# Designing a minibinder against DGCR6

How can a small protein hold on to a surface that is both oily and charged? The site on Protein DGCR6, from Protostomia, is mostly helical and mixes leucines, isoleucines and methionines with acidic and basic side chains. A binder has to cover nonpolar surface without stranding charges away from water or a partner. The design here has 63 residues in three helices.

Target sequence: MDHNHNSKEELQHRHYRFLSDLQNMSRELPGKFQQRLPYDLLSALANALLDGTAFEIVKGLEEVQHLEEKSLFTQRLKLLNDHKSQRHEMSKKHKELIMENQHKPHNLPLIEAQVERELETMERRLEEEMKRRDMKIILELDQKLMDQQSMLEKAGVPGFFVTNNRHDVRLQMYLLDFITRLATKERENRGLQ

Starting binder sequence: SALSRLEELIEEAEDSDSSAYLYNFAESIAKRAKKAEENGDDDSDEFERMLRFAIALMELMMQ

The predicted pose of the binder on its target:
């Protein structure tokens, strides 16, 4: 017990440092969010950060978020490239069709009307395909959010729980930013050897 | 600009009941784009594509 005295004092100083920093960062927020970050919540968060586990979890979640965002962007880009190829093939078809009929003045207006209708039909289909892909992406993003919230809640990080409420999510986003800024400051302090 | 358009959509979506992750994702992209603009370094095609990606999803969400 007595040989832990300096360790207990160091943890208390670390706790007060974290709490002071969290309170300062909280004052930067709009008033409606400041009201949702009372002393008791910030103190509980500062205490939860002491062993460093939450810093590692948030770092890992940030890395996963970047990979997931890139993956979703890549999915969309592949569809865009497929659509670009389809537009190219349609353009080639229409150029050939016009060339085959440029010396047949009775046919040319009919061919031009066909070209216009086919372009409109294709563009409508491509738009619907992209809309369906984007809706699927949005649903996947919502599931990833729930997974992140669940992991932080199970880890005991105060302020995190599964929710789809925008104001709750925005507050959690601010808390993640606070944790990340504290982690950066802690790494800089250790680098001052 | 794409950044200005995304910021406008984020503001319009503040009271919406639609996807909470998409809102958070758009805010993240906008924040990173502002940092890149301040550093004068990241006018890369990838950053512009990510902004356009976020805009497309936000516009769909706002329908």

All structures and outcomes here reflect how a prediction model sees the interface, and none was measured in a laboratory. Each trial is compared with the baseline, the best design up to that point.

## Trial 1: M61L

What happens when leucine replaces methionine near the end of the binder's third helix?

Result: The prediction is essentially unchanged, and M61 stays. Neither side chain makes steady contact with the target, which probably explains why the swap matters so little. Binder F53 loses its contact with target L72 at no evident cost.

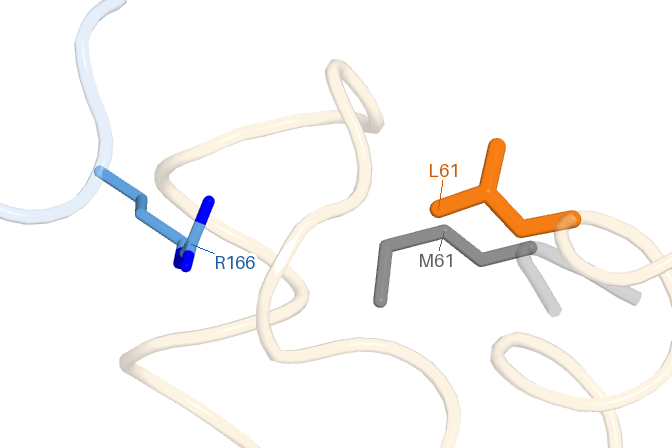
M61L and target R166, with the old side chain in gray, the new one in orange and target residues in blue. Only one of the repeated predictions is pictured each time, with dashes for its possible hydrogen bonds; the text goes by what most predictions agree on, which may be fewer bonds.

## Trial 2: D15N and K31R

What follows from removing a charge in the binder's first loop while exchanging lysine for arginine in helix 2?

Result: The pair comes out level in the prediction and is not kept. N15 only grazes target R166, while R31 fails to keep the salt bridge that K31 makes with target D177. That bridge appears dispensable, although the two mutations could offset each other.

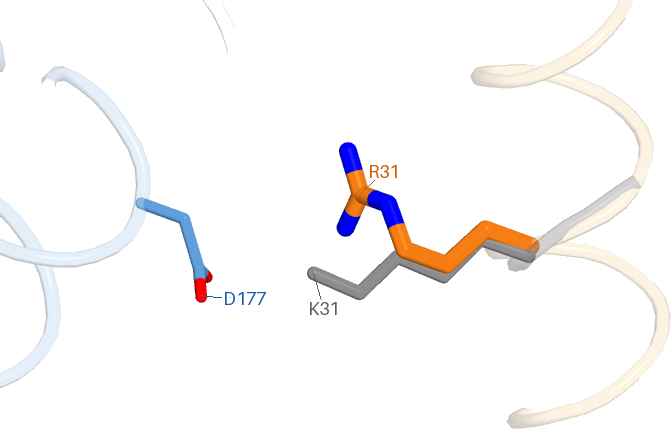
K31R shown with target D177.

## Trial 3: E27K

How does the design respond to a charge reversal in helix 2?

Result: Predicted binding stays about the same, so the baseline stands. Binder E27 pairs with target R170 and rests against M173, whereas K27 has no lasting contact. Salt bridges open to water often contribute little, which may be the case here.

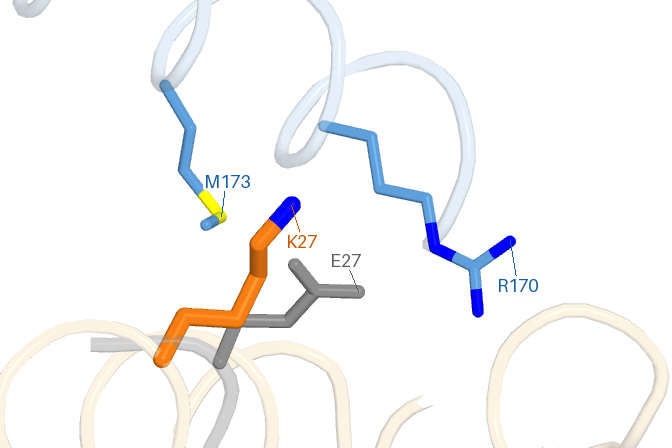
E27K shown with target R170 and M173.

## Trial 4: F25D and I29A

What if two bulky nonpolar residues in helix 2 become aspartate and alanine?

Result: The design is predicted to bind more weakly, and both mutations are dropped. Binder F25 lies against target E69, which I29 just brushes. The mutant cannot be placed reliably, so its contacts are unknown. Lost nonpolar bulk and an acid near E69 are plausible causes, but the mutations cannot be judged separately.

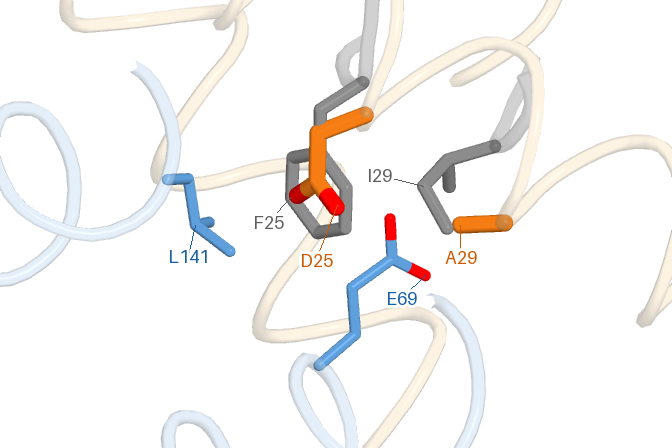
F25D and I29A shown with target E69 and L141.

## Trial 5: R32Y and L57F

What do aromatic rings do at position 32 in helix 2 and position 57 in helix 3?

Result: This pair brings a predicted loss and is set aside. In the baseline, binder R32 hydrogen-bonds to target H66 and forms a salt bridge with E69, while binder L57 sits against target D134 and I137. The model finds no dependable arrangement for the mutant. Tyrosine cannot supply the charge, and phenylalanine may crowd its neighbours; either could be responsible.

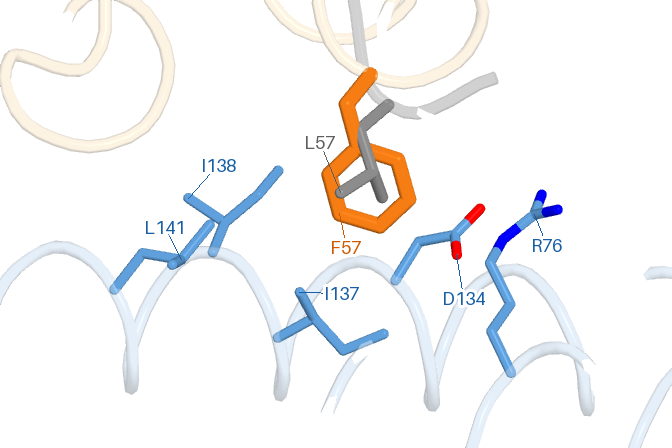
L57F shown with target R76, D134, I137, I138 and L141.

## Trial 6: L60F

How does phenylalanine compare with leucine near the end of helix 3?

Result: The modelled interface improves, and L60F enters the baseline. Binder L60 contacts target D134, M135 and I138. F60 keeps these and also reaches K131. The broader ring probably covers more of this patch, where the hydrocarbon stem of a lysine can serve as packing surface alongside methionine and isoleucine.

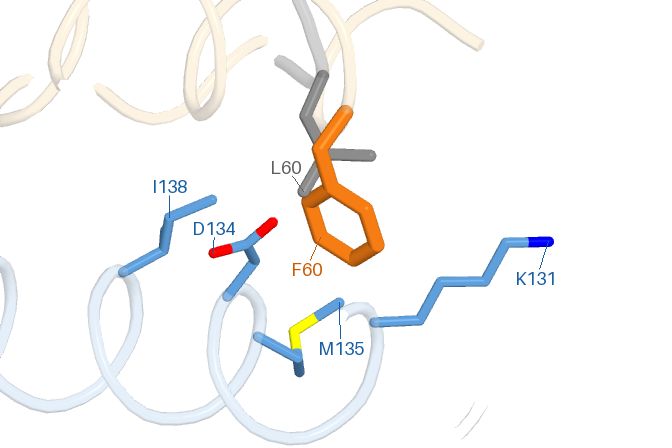
L60F shown with target K131, D134, M135 and I138.

## Trial 7: E46L

What happens when a glutamate early in helix 3 becomes leucine?

Result: A large predicted loss follows, and E46 is retained. The glutamate makes only marginal contact with target K70, and the mutant has no reliable position on the target. So faint a contact does not explain so large an effect. Leucine itself may be awkward in this polar setting.

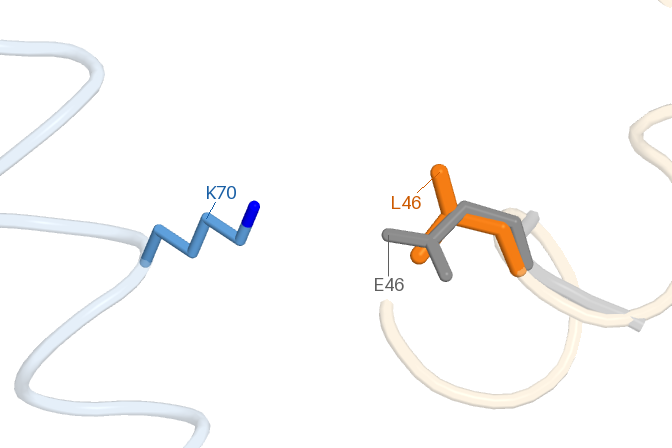
E46L shown with target K70.

## Trial 8: S18V

What does valine do in place of serine in the binder's first loop?

Result: The prediction hardly moves, and S18 stays. Both residues merely skim target R166, so the extra nonpolar surface seems to have little to cover.

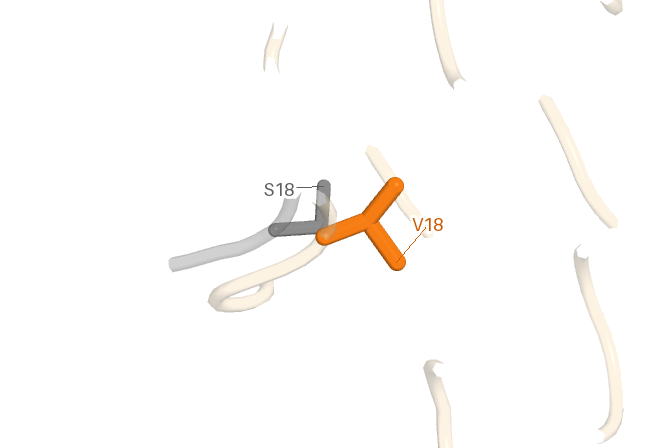
S18V with the old binder laid onto the new pose and no target residue near enough to be drawn.

## Trial 9: R32S and A56V

What comes of a shorter side chain at position 32 in helix 2 and a larger one at position 56 in helix 3?

Result: The pair comes out behind in the prediction and is discarded. Binder R32 loses its salt bridge to target E69, and serine makes no steady contact in its place. V56 presses against target R76, which alanine scarcely reaches. Both trials that replace R32 lose ground, suggesting that it matters, but each includes a second mutation.

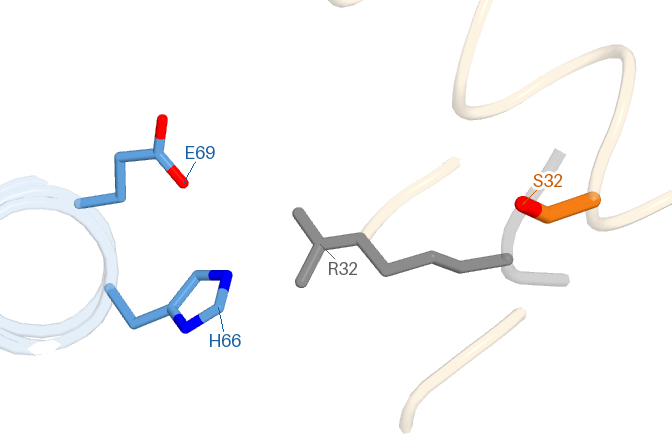
R32S shown with target H66 and E69.

## Trial 10: A20K

How does lysine fare in place of alanine at the start of helix 2?

Result: A20K is predicted to impair binding, so alanine remains. Binder A20 nestles against target V169. Lysine gives up that contact and only brushes target D142, without forming a salt bridge. The spot seems better suited to a small nonpolar group than to a long charged one.

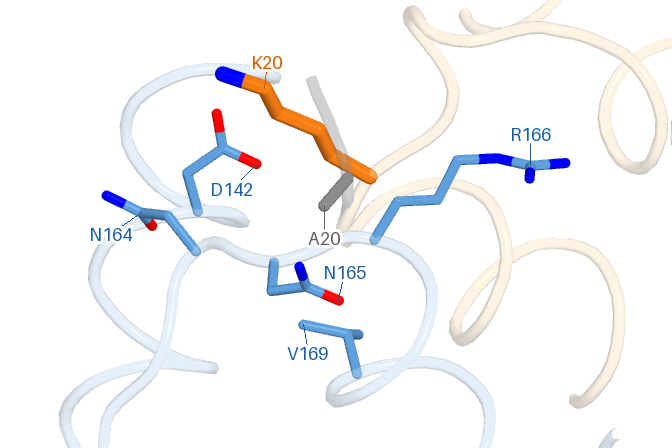
A20K shown with target D142, N164, N165, R166 and V169.

## Trial 11: S19I and F60Y

What if a loop serine becomes isoleucine while the ring at position 60 gains a hydroxyl?

Result: The modelled interface deteriorates sharply, and neither mutation is kept. Binder S19 hydrogen-bonds to target D142, which an isoleucine side chain cannot do, and binder F60 covers target K131, D134, M135 and I138. The mutant's placement is too uncertain to read, and this trial alone cannot apportion the loss.

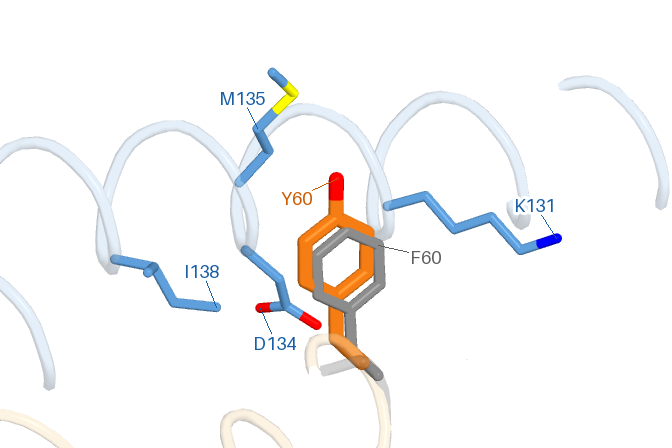
F60Y shown with target K131, D134, M135 and I138.

## Trial 12: Y23R and R49Q

What happens when helix 2 gains an arginine and helix 3 loses one?

Result: The design is predicted to bind more tightly, and both mutations join the baseline. Binder Y23 rests on target R166, whereas R23 sits close to the like charge of target R170. Q49 touches target F73 just as R49 does, and binder A13 loses its backbone hydrogen bond to R166. These contacts do not explain the gain, and neither mutation can be credited alone.

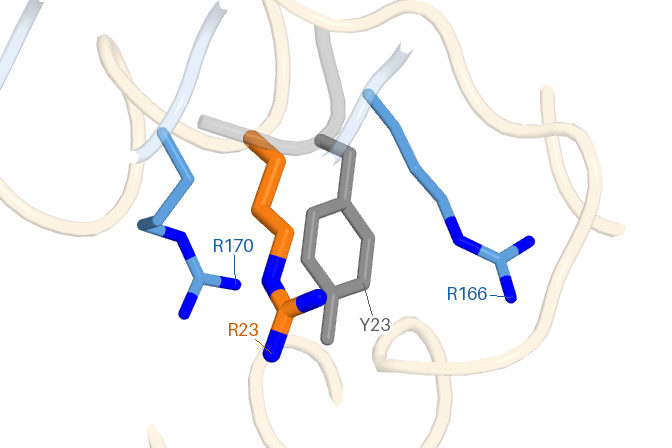
Y23R shown with target R166 and R170.

## Trial 13: Q49L

How does leucine compare with the new glutamine in helix 3?

Result: Leucine falls behind in the prediction, so Q49 stays. Both lie against target F73, leaving the difference unexplained by contacts. The position may be partly exposed to water, which would favor a polar tip even beside an aromatic ring.

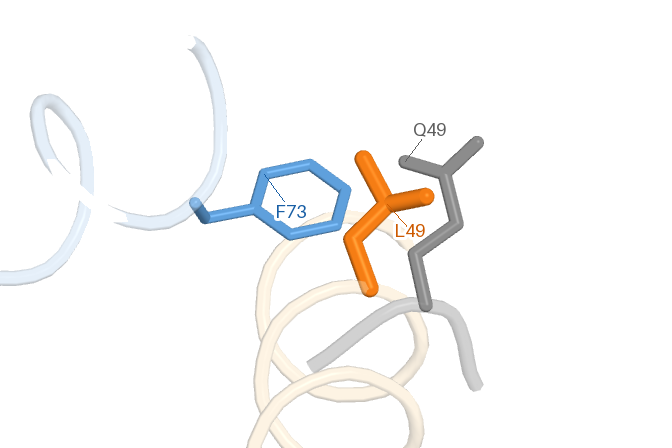
Q49L shown with target F73.

## Trial 14: F25R

What does arginine do in place of the phenylalanine in helix 2?

Result: The design is predicted to bind much more weakly, and F25 is retained. Where the ring lies against target E69, R25 forms a salt bridge with it and hydrogen-bonds to target Q65. Binder E14 also gains a salt bridge to target R170. These attractive-looking bonds apparently cannot replace the ring's packing. With the earlier loss involving F25D, this suggests that the position disfavors charge of either sign.

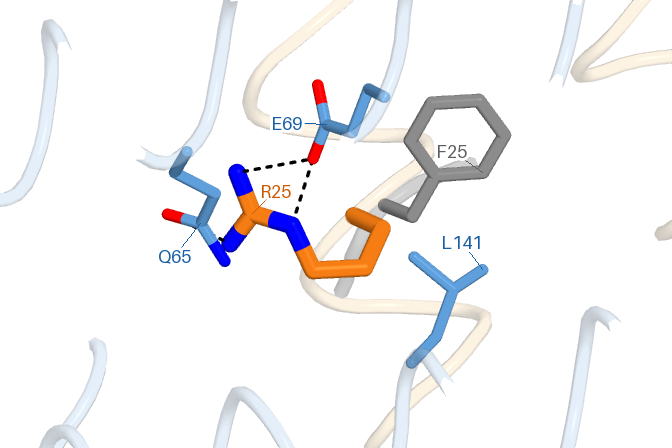
F25R shown with target Q65, E69 and L141.

## Trial 15: Y21G

What happens when a tyrosine near the start of helix 2 is reduced to glycine?

Result: The predicted gain is large, and Y21G is carried forward. Binder Y21 hydrogen-bonds to target Q65 and E69 and lies against L141 and L145. Glycine gives all that up, but its backbone hydrogen-bonds to target D142.

Nearby contacts shift too. Binder A20 moves from target V169 to N164, binder E14 takes over from S16 in making a backbone hydrogen bond to target R166, and binder R23 leaves target R170 to rest on R166. The tyrosine, for all its contacts, may have kept this end of the helix from settling against the target.

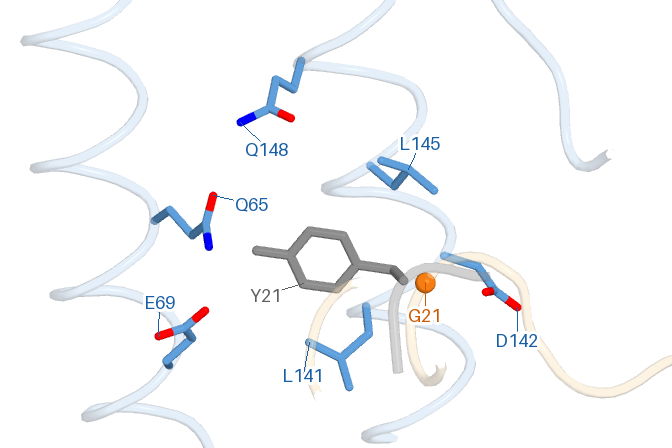
Y21G shown with target Q65, E69, L141, D142, L145 and Q148.

## Trial 16: F60Y

What does tyrosine do at position 60 when it is the only mutation?

Result: Predicted binding is about equal, and F60 stays. Both rings cover target K131, D134, M135 and I138, so the hydroxyl seems tolerated. This points toward S19I as the cause of the loss in trial 11, though the baseline has changed since then.

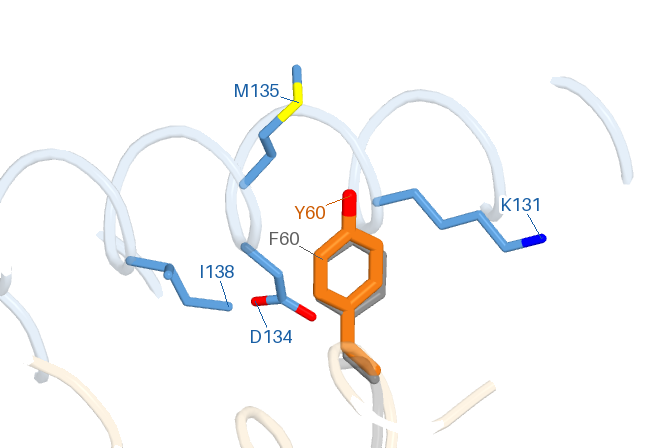
F60Y shown with target K131, D134, M135 and I138.

## Trial 17: E46A

How does alanine fare at position 46 in helix 3?

Result: The model registers no real change, and E46 remains. In this baseline the glutamate forms a salt bridge with target K70, which alanine loses without replacement. The charge therefore seems optional. The earlier E46L loss may reflect leucine's nonpolar bulk or the different baseline.

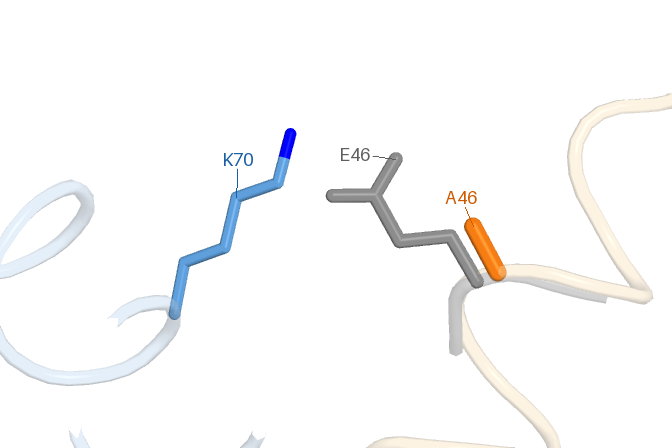
E46A shown with target K70.

## Trial 18: S16H and F53Q

What follows from histidine in the first loop together with glutamine in the middle of helix 3?

Result: The pair is predicted to impair binding and is not adopted. Binder H16 makes a backbone hydrogen bond to target R166, which S16 only grazes. Binder F53 fits among target L72, F73, R76 and I137. Q53 stays against F73 and R76, hydrogen-bonding to the former's backbone and to the latter, but loses L72 and I137.

Binder F25 and L57 gain contact with target F73, while binder Q49 loses it and binder N24 leaves target L145 and V169. Poorer nonpolar packing at position 53 is a likely cause, though S16H is not tested separately.

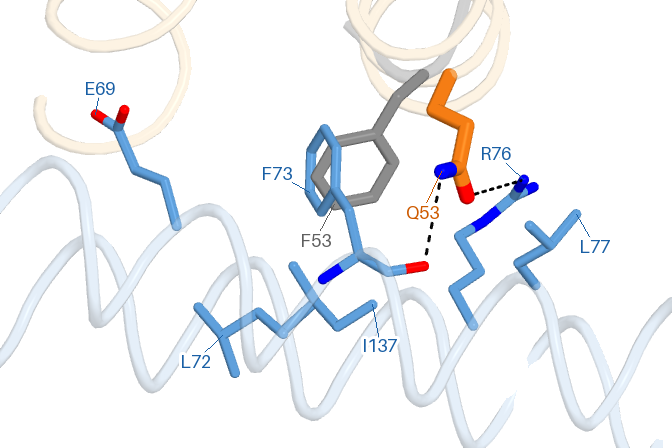
F53Q shown with target E69, L72, F73, R76, L77 and I137.

## The final design

The best design overall comes from trial 15 and carries Y21G, Y23R, R49Q and L60F. It is predicted to bind much more tightly than the starting design, and its interface is modelled with confidence.

Final binder sequence: SALSRLEELIEEAEDSDSSAGLRNFAESIAKRAKKAEENGDDDSDEFEQMLRFAIALMEFMMQ

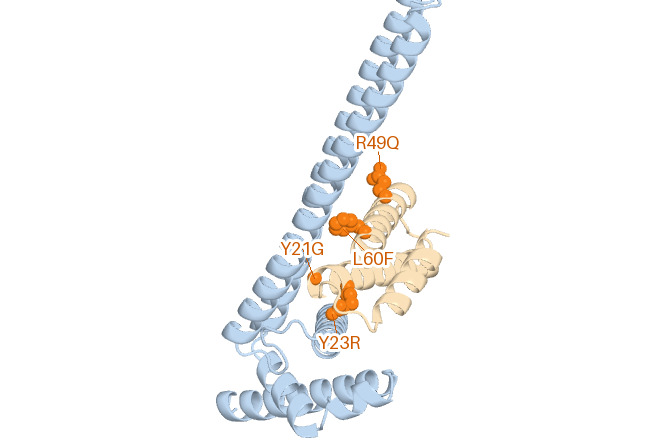
The whole final complex, with the target in pale blue, the binder in pale orange and the side chains that differ from the start as orange spheres.

## What does this target want from a binder?

The predictions favor aromatic packing at a few binder positions. F25 lies against target E69 and L141, and phenylalanine or tyrosine at position 60 covers target K131, D134, M135 and I138. Between them, binder F53 and L57 meet target I137 and its neighbours, although their importance is inferred from paired mutations.

At the start of helix 2, the predictions favor small residues: glycine at 21, with its backbone bonded to target D142, alanine at 20, and probably serine at 19. Binder R23 and Q49 are favored as a pair. Binder R32, which meets target H66 and E69, seems worth keeping, while the salt bridges from binder positions 27, 31 and 46 appear dispensable when removed in separate trials.

The predictions argue against charge at binder position 25, lysine at 20, a bulky tyrosine at 21, and leucine at 46 or 49. In these models, a close fit appears to matter more than added hydrogen bonds or salt bridges.